Substitutions in a nanobody against a bacterial PDZ domain

The target, a PDZ domain-containing protein from Gammaproteobacteria: MSLSLEGIGAVLQSDNEHVKIVRLVPAGPAEKSKQLAPADKIVGVGQANDNMVDVIGWRLDEVVKLIRGPKGSVVRLEVIPATNAPNDQKSKVVAITREAVKLEEQAAKKSVLKLDHQGQS

The starting nanobody: QVQLQESGGGLVQAGGSLRLSCAASGSISSIESFGWYRQAPGKEREQVAGIFSNGVTIYADSVKGRFTISRDNDTVYLQMNSLKPEDTAVYYCAAYKYSRGRLTYTPDYWGQGTQVTVSS

Co-folded model of the target and the binder:
Amino acid sequence: MSLSLEGIGAVLQSDNEHVKIVRLVPAGPAEKSKQLAPADKIVGVGQANDNMVDVIGWRLDEVVKLIRGPKGSVVRLEVIPATNAPNDQKSKVVAITREAVKLEEQAAKKSVLKLDHQGQS
Amino acid sequence: QVQLQESGGGLVQAGGSLRLSCAASGSISSIESFGWYRQAPGKEREQVAGIFSNGVTIYADSVKGRFTISRDNDTVYLQMNSLKPEDTAVYYCAAYKYSRGRLTYTPDYWGQGTQVTVSS
């Protein structure tokens, strides 16, 4: 679950032949860009200044591997915005500098909820 | 249409600095990124730096820490410090329009180029 958050701070899901953004991690690089939103469809992934790779039809784990990378490196996402009309395939490219996400903090937070507060998160 | 005009090239000794400028005009609101490319004799043109519309920058490994790309309105700059003879090349300003879906990342507009020569 949380493993899909590394790199850009976005939770992703498969939706037929597309990978789409489910939500943005607060204060993560994707949210800070102010250029990505839930339900946006990722159709391309490019490393820094390399050619864009078409990821339509790819499995979610394959797309996540392309999006993950070293802290401080840049990934470009080609997305079809969720705000497009239903047949509109117009896309845009958003550059994001990757950040690390600490998995240990997520585990500690879950443990505290079990012991202390009956979080329904 | 977009027009790009480079300036600031010249001859400089190794260890020296140059600042290249690229004046962009025309329909520049559609530009997703600007870049600086270079081509040495007998070699393929390579990107040395890029700046995206949201301010994110990228650099080739060979110039990281020595070159800085920046943008002020319609002018893109390349500050080149600690120059080496292998930096000798024609430097081109380039602009990339909004991508056409799954197409490769290739600049849509090029300047005429400015020569940078680094002597030892």

The site combined a strand surface on the target (V74, R76, E78, V93 to A95 and T97) with loop residues Q35, A48 to V53 and W58. The starting nanobody met it mainly through CDR2 and CDR3. Numbering is sequential along each chain, not an antibody scheme, and all substitutions were in the binder. Every structure and outcome here is a computer prediction, untested in the lab.

The first design changed S to R at position 99 and L to N at position 103, both in CDR3. S99 had grazed target E78, S91 and V93, and L103 had brushed target M52. The pair was predicted to improve binding. R99 found no lasting partner and N103 still only brushed M52, so the contacts did not explain the gain. Both were carried forward.

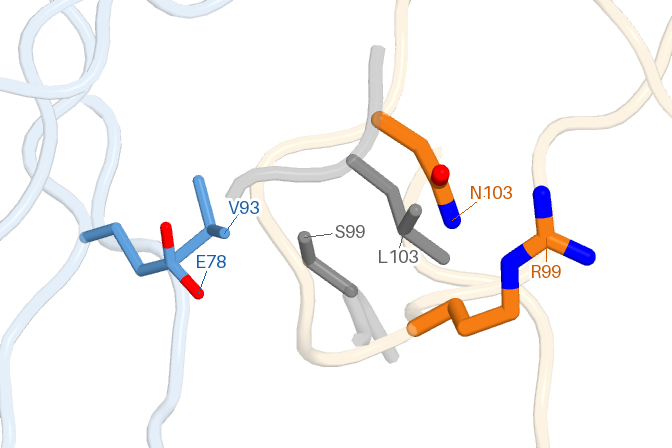
S to R at 99 and L to N at 103 near target E78 and V93, with old side chains gray, new ones orange and target residues blue. In every panel, a dashed line is a polar contact in that particular model; a bond that most other predictions lack is treated as absent in the text.

Next came N to G at position 54 in CDR2 and Y to D at position 105 in CDR3. N54 had hydrogen-bonded to target Q35 and the backbone of A95, while Y105 lay against target N49 and R76 and made a backbone hydrogen bond to N51. This was predicted to impair binding severely, and no reliable complex emerged. Glycine cannot supply asparagine's side-chain hydrogen bonds, a plausible cause, though losing the tyrosine ring may also have mattered.

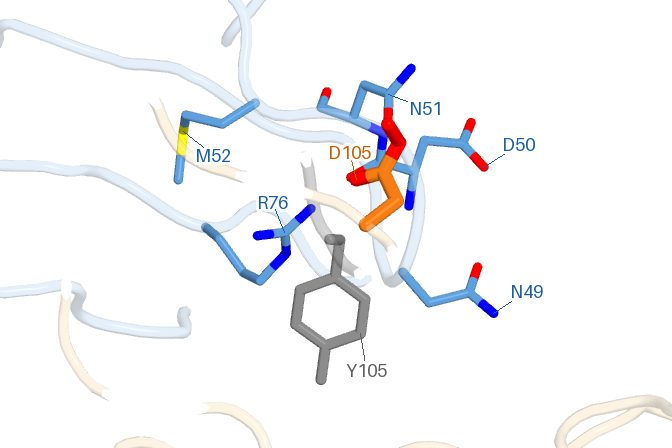
Y to D at 105, with target N49 to M52 and R76.

Another design combined F to N at position 52 with N to D at position 54. The CDR2 ring of F52 had rested on target R76 and A95, beside N54's bonds to Q35 and A95. Binding was predicted to be greatly impaired, with no dependable placement of the nanobody. Asparagine offers little nonpolar surface, and aspartate cannot donate a hydrogen bond as an amide does, so either could have been responsible.

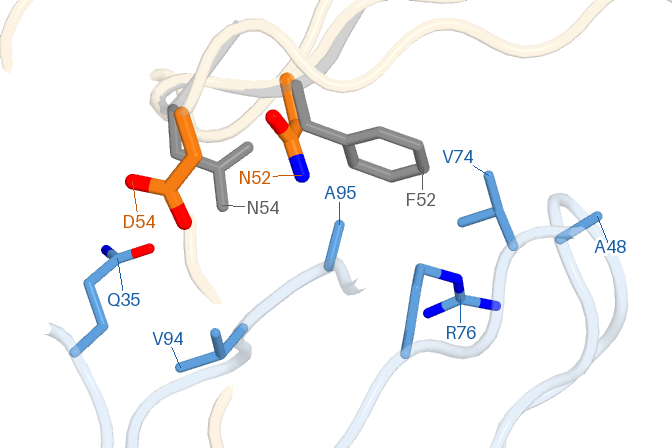
F to N at 52 and N to D at 54, overlaid on the earlier pose near target Q35, R76 and A95.

F to L at position 52 was then paired with Y to R at position 98 in CDR3. F52 had covered target R76 and A95, and Y98 had hydrogen-bonded to target S91 and leaned on V93. These too were predicted to impair binding badly, leaving the pose uncertain. Leucine is greasy but lacks a flat face, and arginine brings charge toward a valine, so one or both sites may have needed a ring.

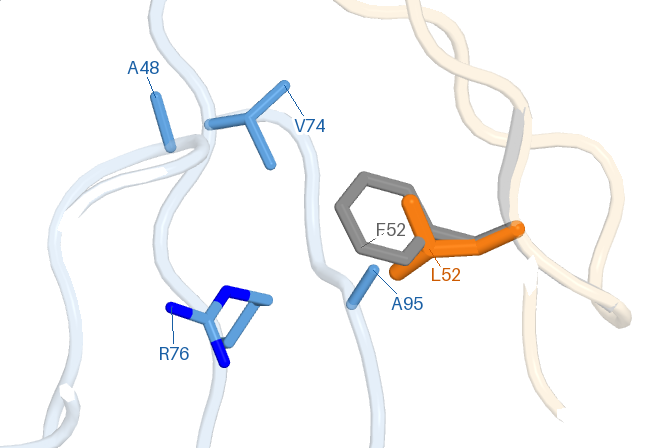
F to L at 52, overlaid on the earlier pose near target A48, V74, R76 and A95.

The following design changed I to N at position 58 in CDR2 and Y to F at position 98. I58 had touched target A48, N49 and V74, and Y98 had engaged target S91 and V93. Together they were predicted to improve binding. N58 touched only V74, while F98 settled against target M52 and V93. Binder F52 now also reached target A48 and N49, and binder S33 hydrogen-bonded to N49, although a few other contacts lapsed. Y98's bonds to S91 were apparently dispensable, and the gain may have come from this reseating. Both substitutions stayed.

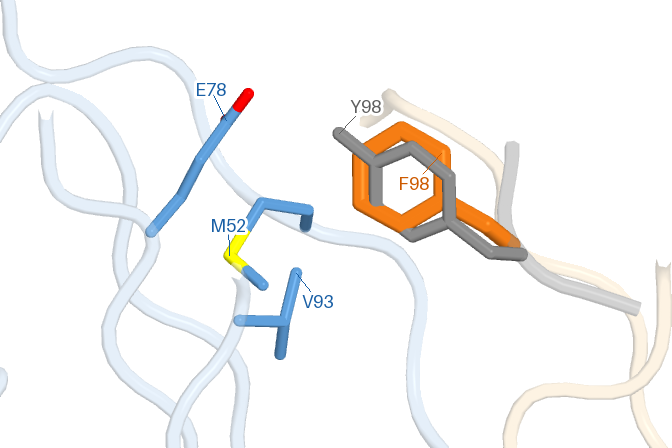
Y to F at 98 near target M52, E78 and V93, with the old binder overlaid on the new pose.

E to Q at position 32 in CDR1 came with R to W at position 100 in CDR3. In the best design so far, E32 formed a salt bridge with target R76, and R100 formed one with target E78. The pair was predicted to impair binding sharply, and no trustworthy complex was found. Neutralizing both partners of this charged strand was the likely cause, perhaps compounded by tryptophan's bulk.

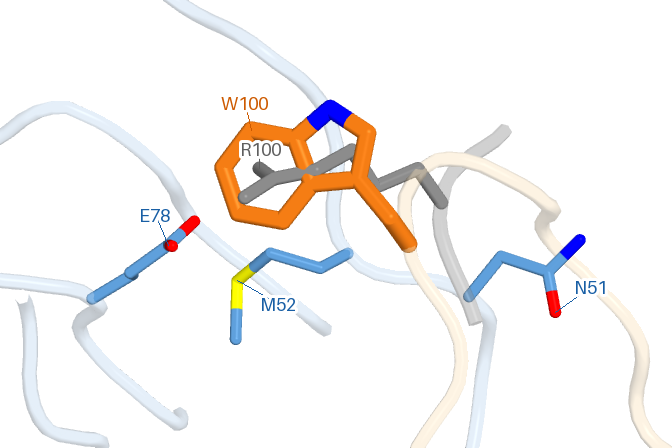
R to W at 100, overlaid on the earlier pose near target N51, M52 and E78.

Then came R to I at position 99 and Y to L at position 105. By now R99 shared a backbone-to-backbone hydrogen bond with target M52, and Y105 lay on target D50 and N51. The change was predicted to impair binding greatly. L105 still met the target's N49 to N51 loop, but I99 had no stable contact, and binder S33, N54 and F98 let go of target N49, A95 and M52, respectively. Because the bond lost at 99 was a main-chain one, CDR3 may have changed shape.

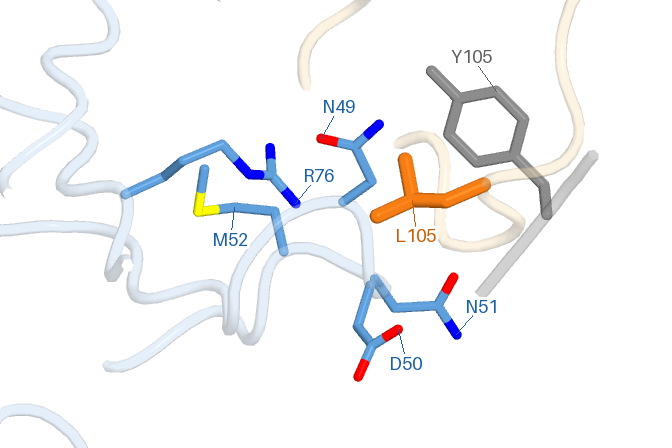
Y to L at 105 near target N49 to M52 and R76, with the old binder overlaid on the new pose.

The next design used S to N at position 33 in CDR1 and Y to E at position 105. S33 had hydrogen-bonded to target N49, and Y105 had rested on target D50 and N51. It was predicted to improve binding. N33 kept the bond to N49, E105 touched only N51, and the binder's framework residue Q47 lost its own bond to N49. Polar side chains may suit this polar loop, but the contacts gave no clear explanation. This became the best design so far.

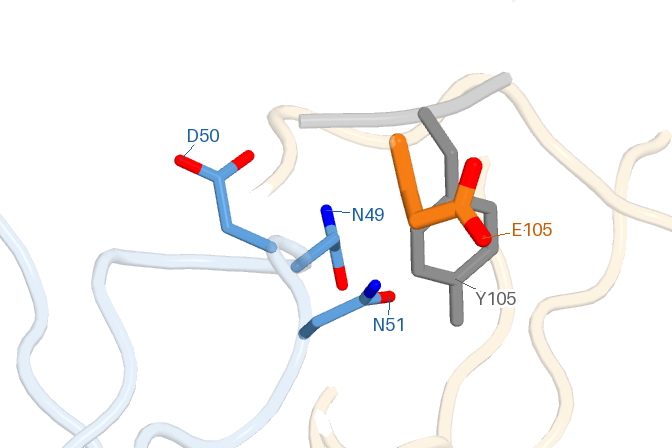
Y to E at 105, with target N49, D50 and N51.

N to L at position 103 and E to Y at position 105 restored two starting residues. N103 had been bonded backbone to backbone with target N51, which E105 also touched. Reverting them was predicted to impair binding heavily. L103 kept a backbone bond to N51 and Y105 spread over target N49 to N51, but binder N33 and F52 lost N49, and N54 no longer nestled against A95. The extra local contact seemed to come at the expense of CDR1 and CDR2.

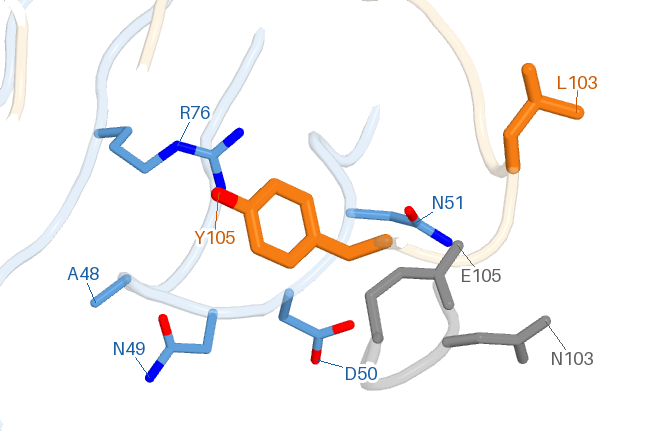
N to L at 103 and E to Y at 105, with target A48 to N51 and R76.

N to D at position 54 was next combined with R to L at position 100. N54 had bridged target Q35 and A95, and R100 had paired with target E78. Binding was predicted to be strongly impaired, without a credible pose. Losing a hydrogen-bond donor or a salt bridge could each account for that.

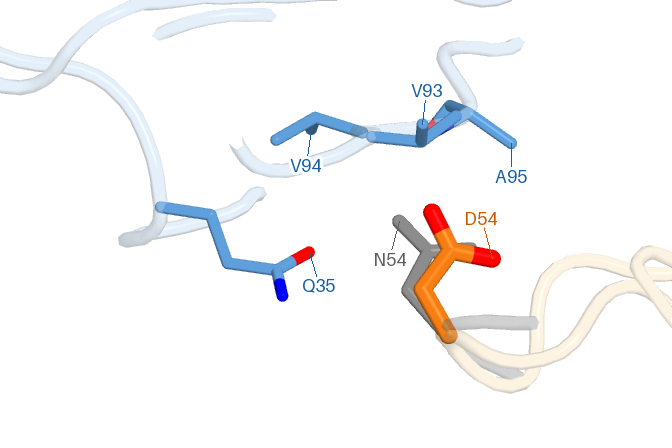
N to D at 54, overlaid on the earlier pose near target Q35 and V93 to A95.

R to D at position 99 went in with E to Y at position 105, replacing the residues that met target M52 and N51. They were predicted to impair binding by a wide margin. D99 made no lasting contact, while Y105 reached target N49, D50 and R76, with a backbone bond to N51. Despite some gains elsewhere, binder N33 and F52 again lost N49, and N54 loosened against A95. The same losses in both tyrosine reversions suggested that the ring shifted how the nanobody sat.

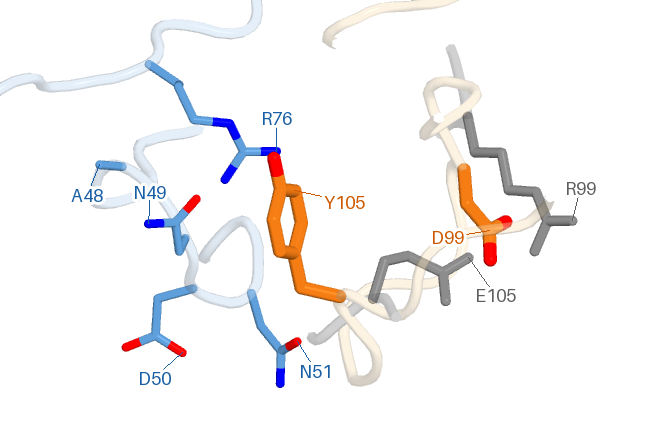
R to D at 99 and E to Y at 105 near target A48 to N51 and R76, with the old binder overlaid on the new pose.

R to D at position 99 was also tried with N to L at position 103. The old residues had made main-chain hydrogen bonds with the backbone of target M52 and N51. This was predicted to impair binding drastically, and the complex could not be placed reliably. Side chains can influence such bonds through loop shape, so CDR3 may have lost its fit.

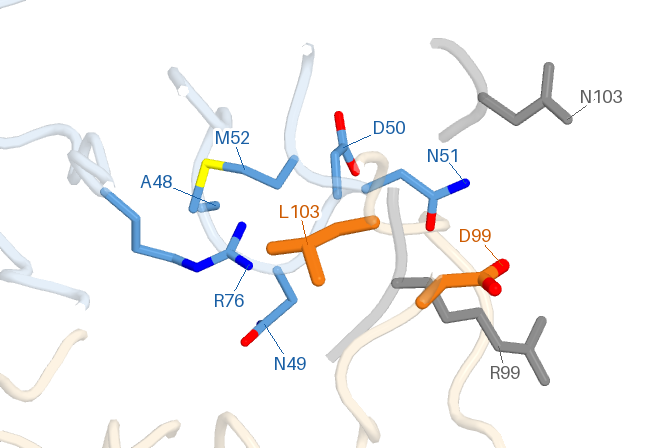
R to D at 99 and N to L at 103, overlaid on the earlier pose near target A48 to M52 and R76.

Another design changed R to P at position 100 and N to H at position 103, where the old residues had held target E78 by charge and N51 through the backbone. It was predicted to impair binding greatly and gave no convincing pose. Proline removes the salt bridge and restricts the backbone, either of which could have hurt, while histidine's share was unknown.

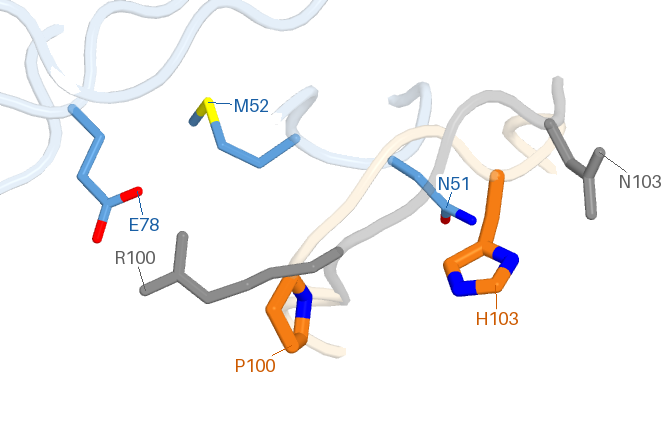
R to P at 100 and N to H at 103, overlaid on the earlier pose near target N51, M52 and E78.

N to M at position 54 was paired with R to S at position 99. N54 had hydrogen-bonded to target Q35 and A95, and R99 to the backbone of target M52. The two were predicted to impair binding substantially. S99 preserved its backbone bond, but M54 merely leaned on Q35, and a new bond from binder S53 to the A95 backbone evidently did not compensate. That pointed toward the lost amide, without clearing serine.

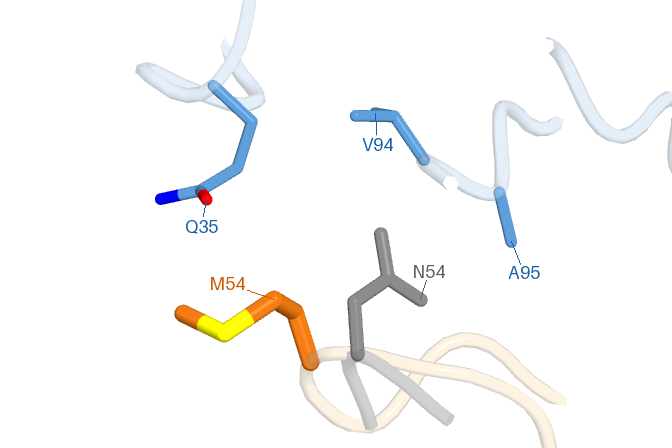
N to M at 54, with target Q35, V94 and A95.

In CDR1, E to D at position 32 accompanied N to T at position 33. E32 had formed the salt bridge with target R76, and N33 the hydrogen bond to target N49. Binding was predicted to be severely impaired. D32 kept the bridge, but T33 only skimmed N49, which bonded to binder Q47 instead. Threonine may have been poorly shaped for that bond, though the shorter acid could also have strained the fit.

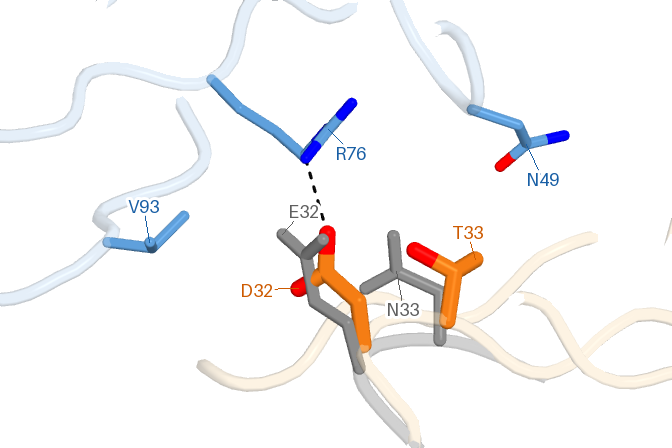
E to D at 32 and N to T at 33, with target N49, R76 and V93.

N to D at position 58 came with G to F at position 101 in CDR3. N58 had been only just in reach of target V74, and G101 had bonded backbone to backbone with target M52. The pair was predicted to impair binding greatly. D58 touched V74, but F101 had no persistent contact, binder F52 lost target N49, and N54 sat less snugly against Q35 and A95. The loop may have needed glycine's flexibility, although the new charge at 58 could also have contributed.

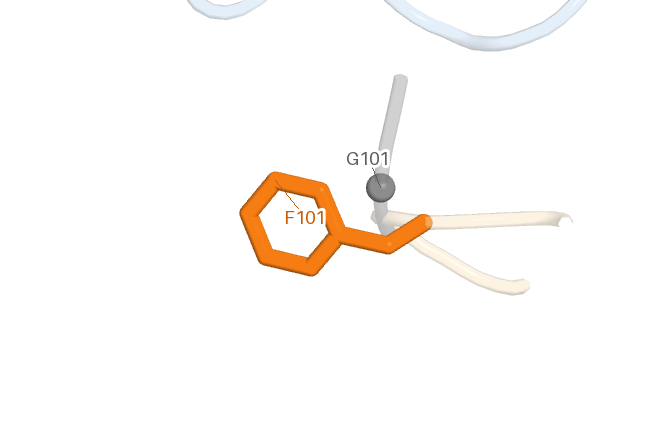
G to F at 101, with the old binder overlaid on the new pose and no target residue near enough to draw.

The best design overall carried N33, N58, F98, R99, N103 and E105. It was predicted to improve binding greatly over the start, with a confidently modelled interface.

Its sequence: QVQLQESGGGLVQAGGSLRLSCAASGSISSIENFGWYRQAPGKEREQVAGIFSNGVTNYADSVKGRFTISRDNDTVYLQMNSLKPEDTAVYYCAAYKFRRGRNTETPDYWGQGTQVTVSS

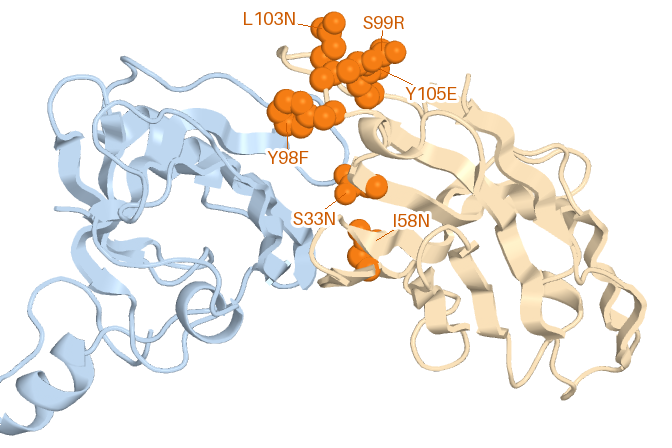
The final complex, with the target pale blue, the binder pale orange and side chains that differ from the start as orange spheres.

Substitutions always came in pairs, so single-position preferences remain inferences. On the target's strands, the predictions favored complementary charges, with binder E32 facing R76 and R100 facing E78. They also favored nonpolar cover, with binder F52 across target A48, N49, V74, R76 and A95, binder V56 against V74 and A95, and binder F98 against M52 and V93. Asparagine suited binder position 54, linking target Q35 and A95, and position 33, bonding to target N49.

Along target N51 and M52, the predictions favored a CDR3 able to make backbone hydrogen bonds, with R99, G101 and N103, followed by glutamate rather than tyrosine at 105. They argued against removing the salt bridges, the ring at 52 or the amide at 54, and against bulk at 101 or extra contact at 105 that loosened the rest of the interface.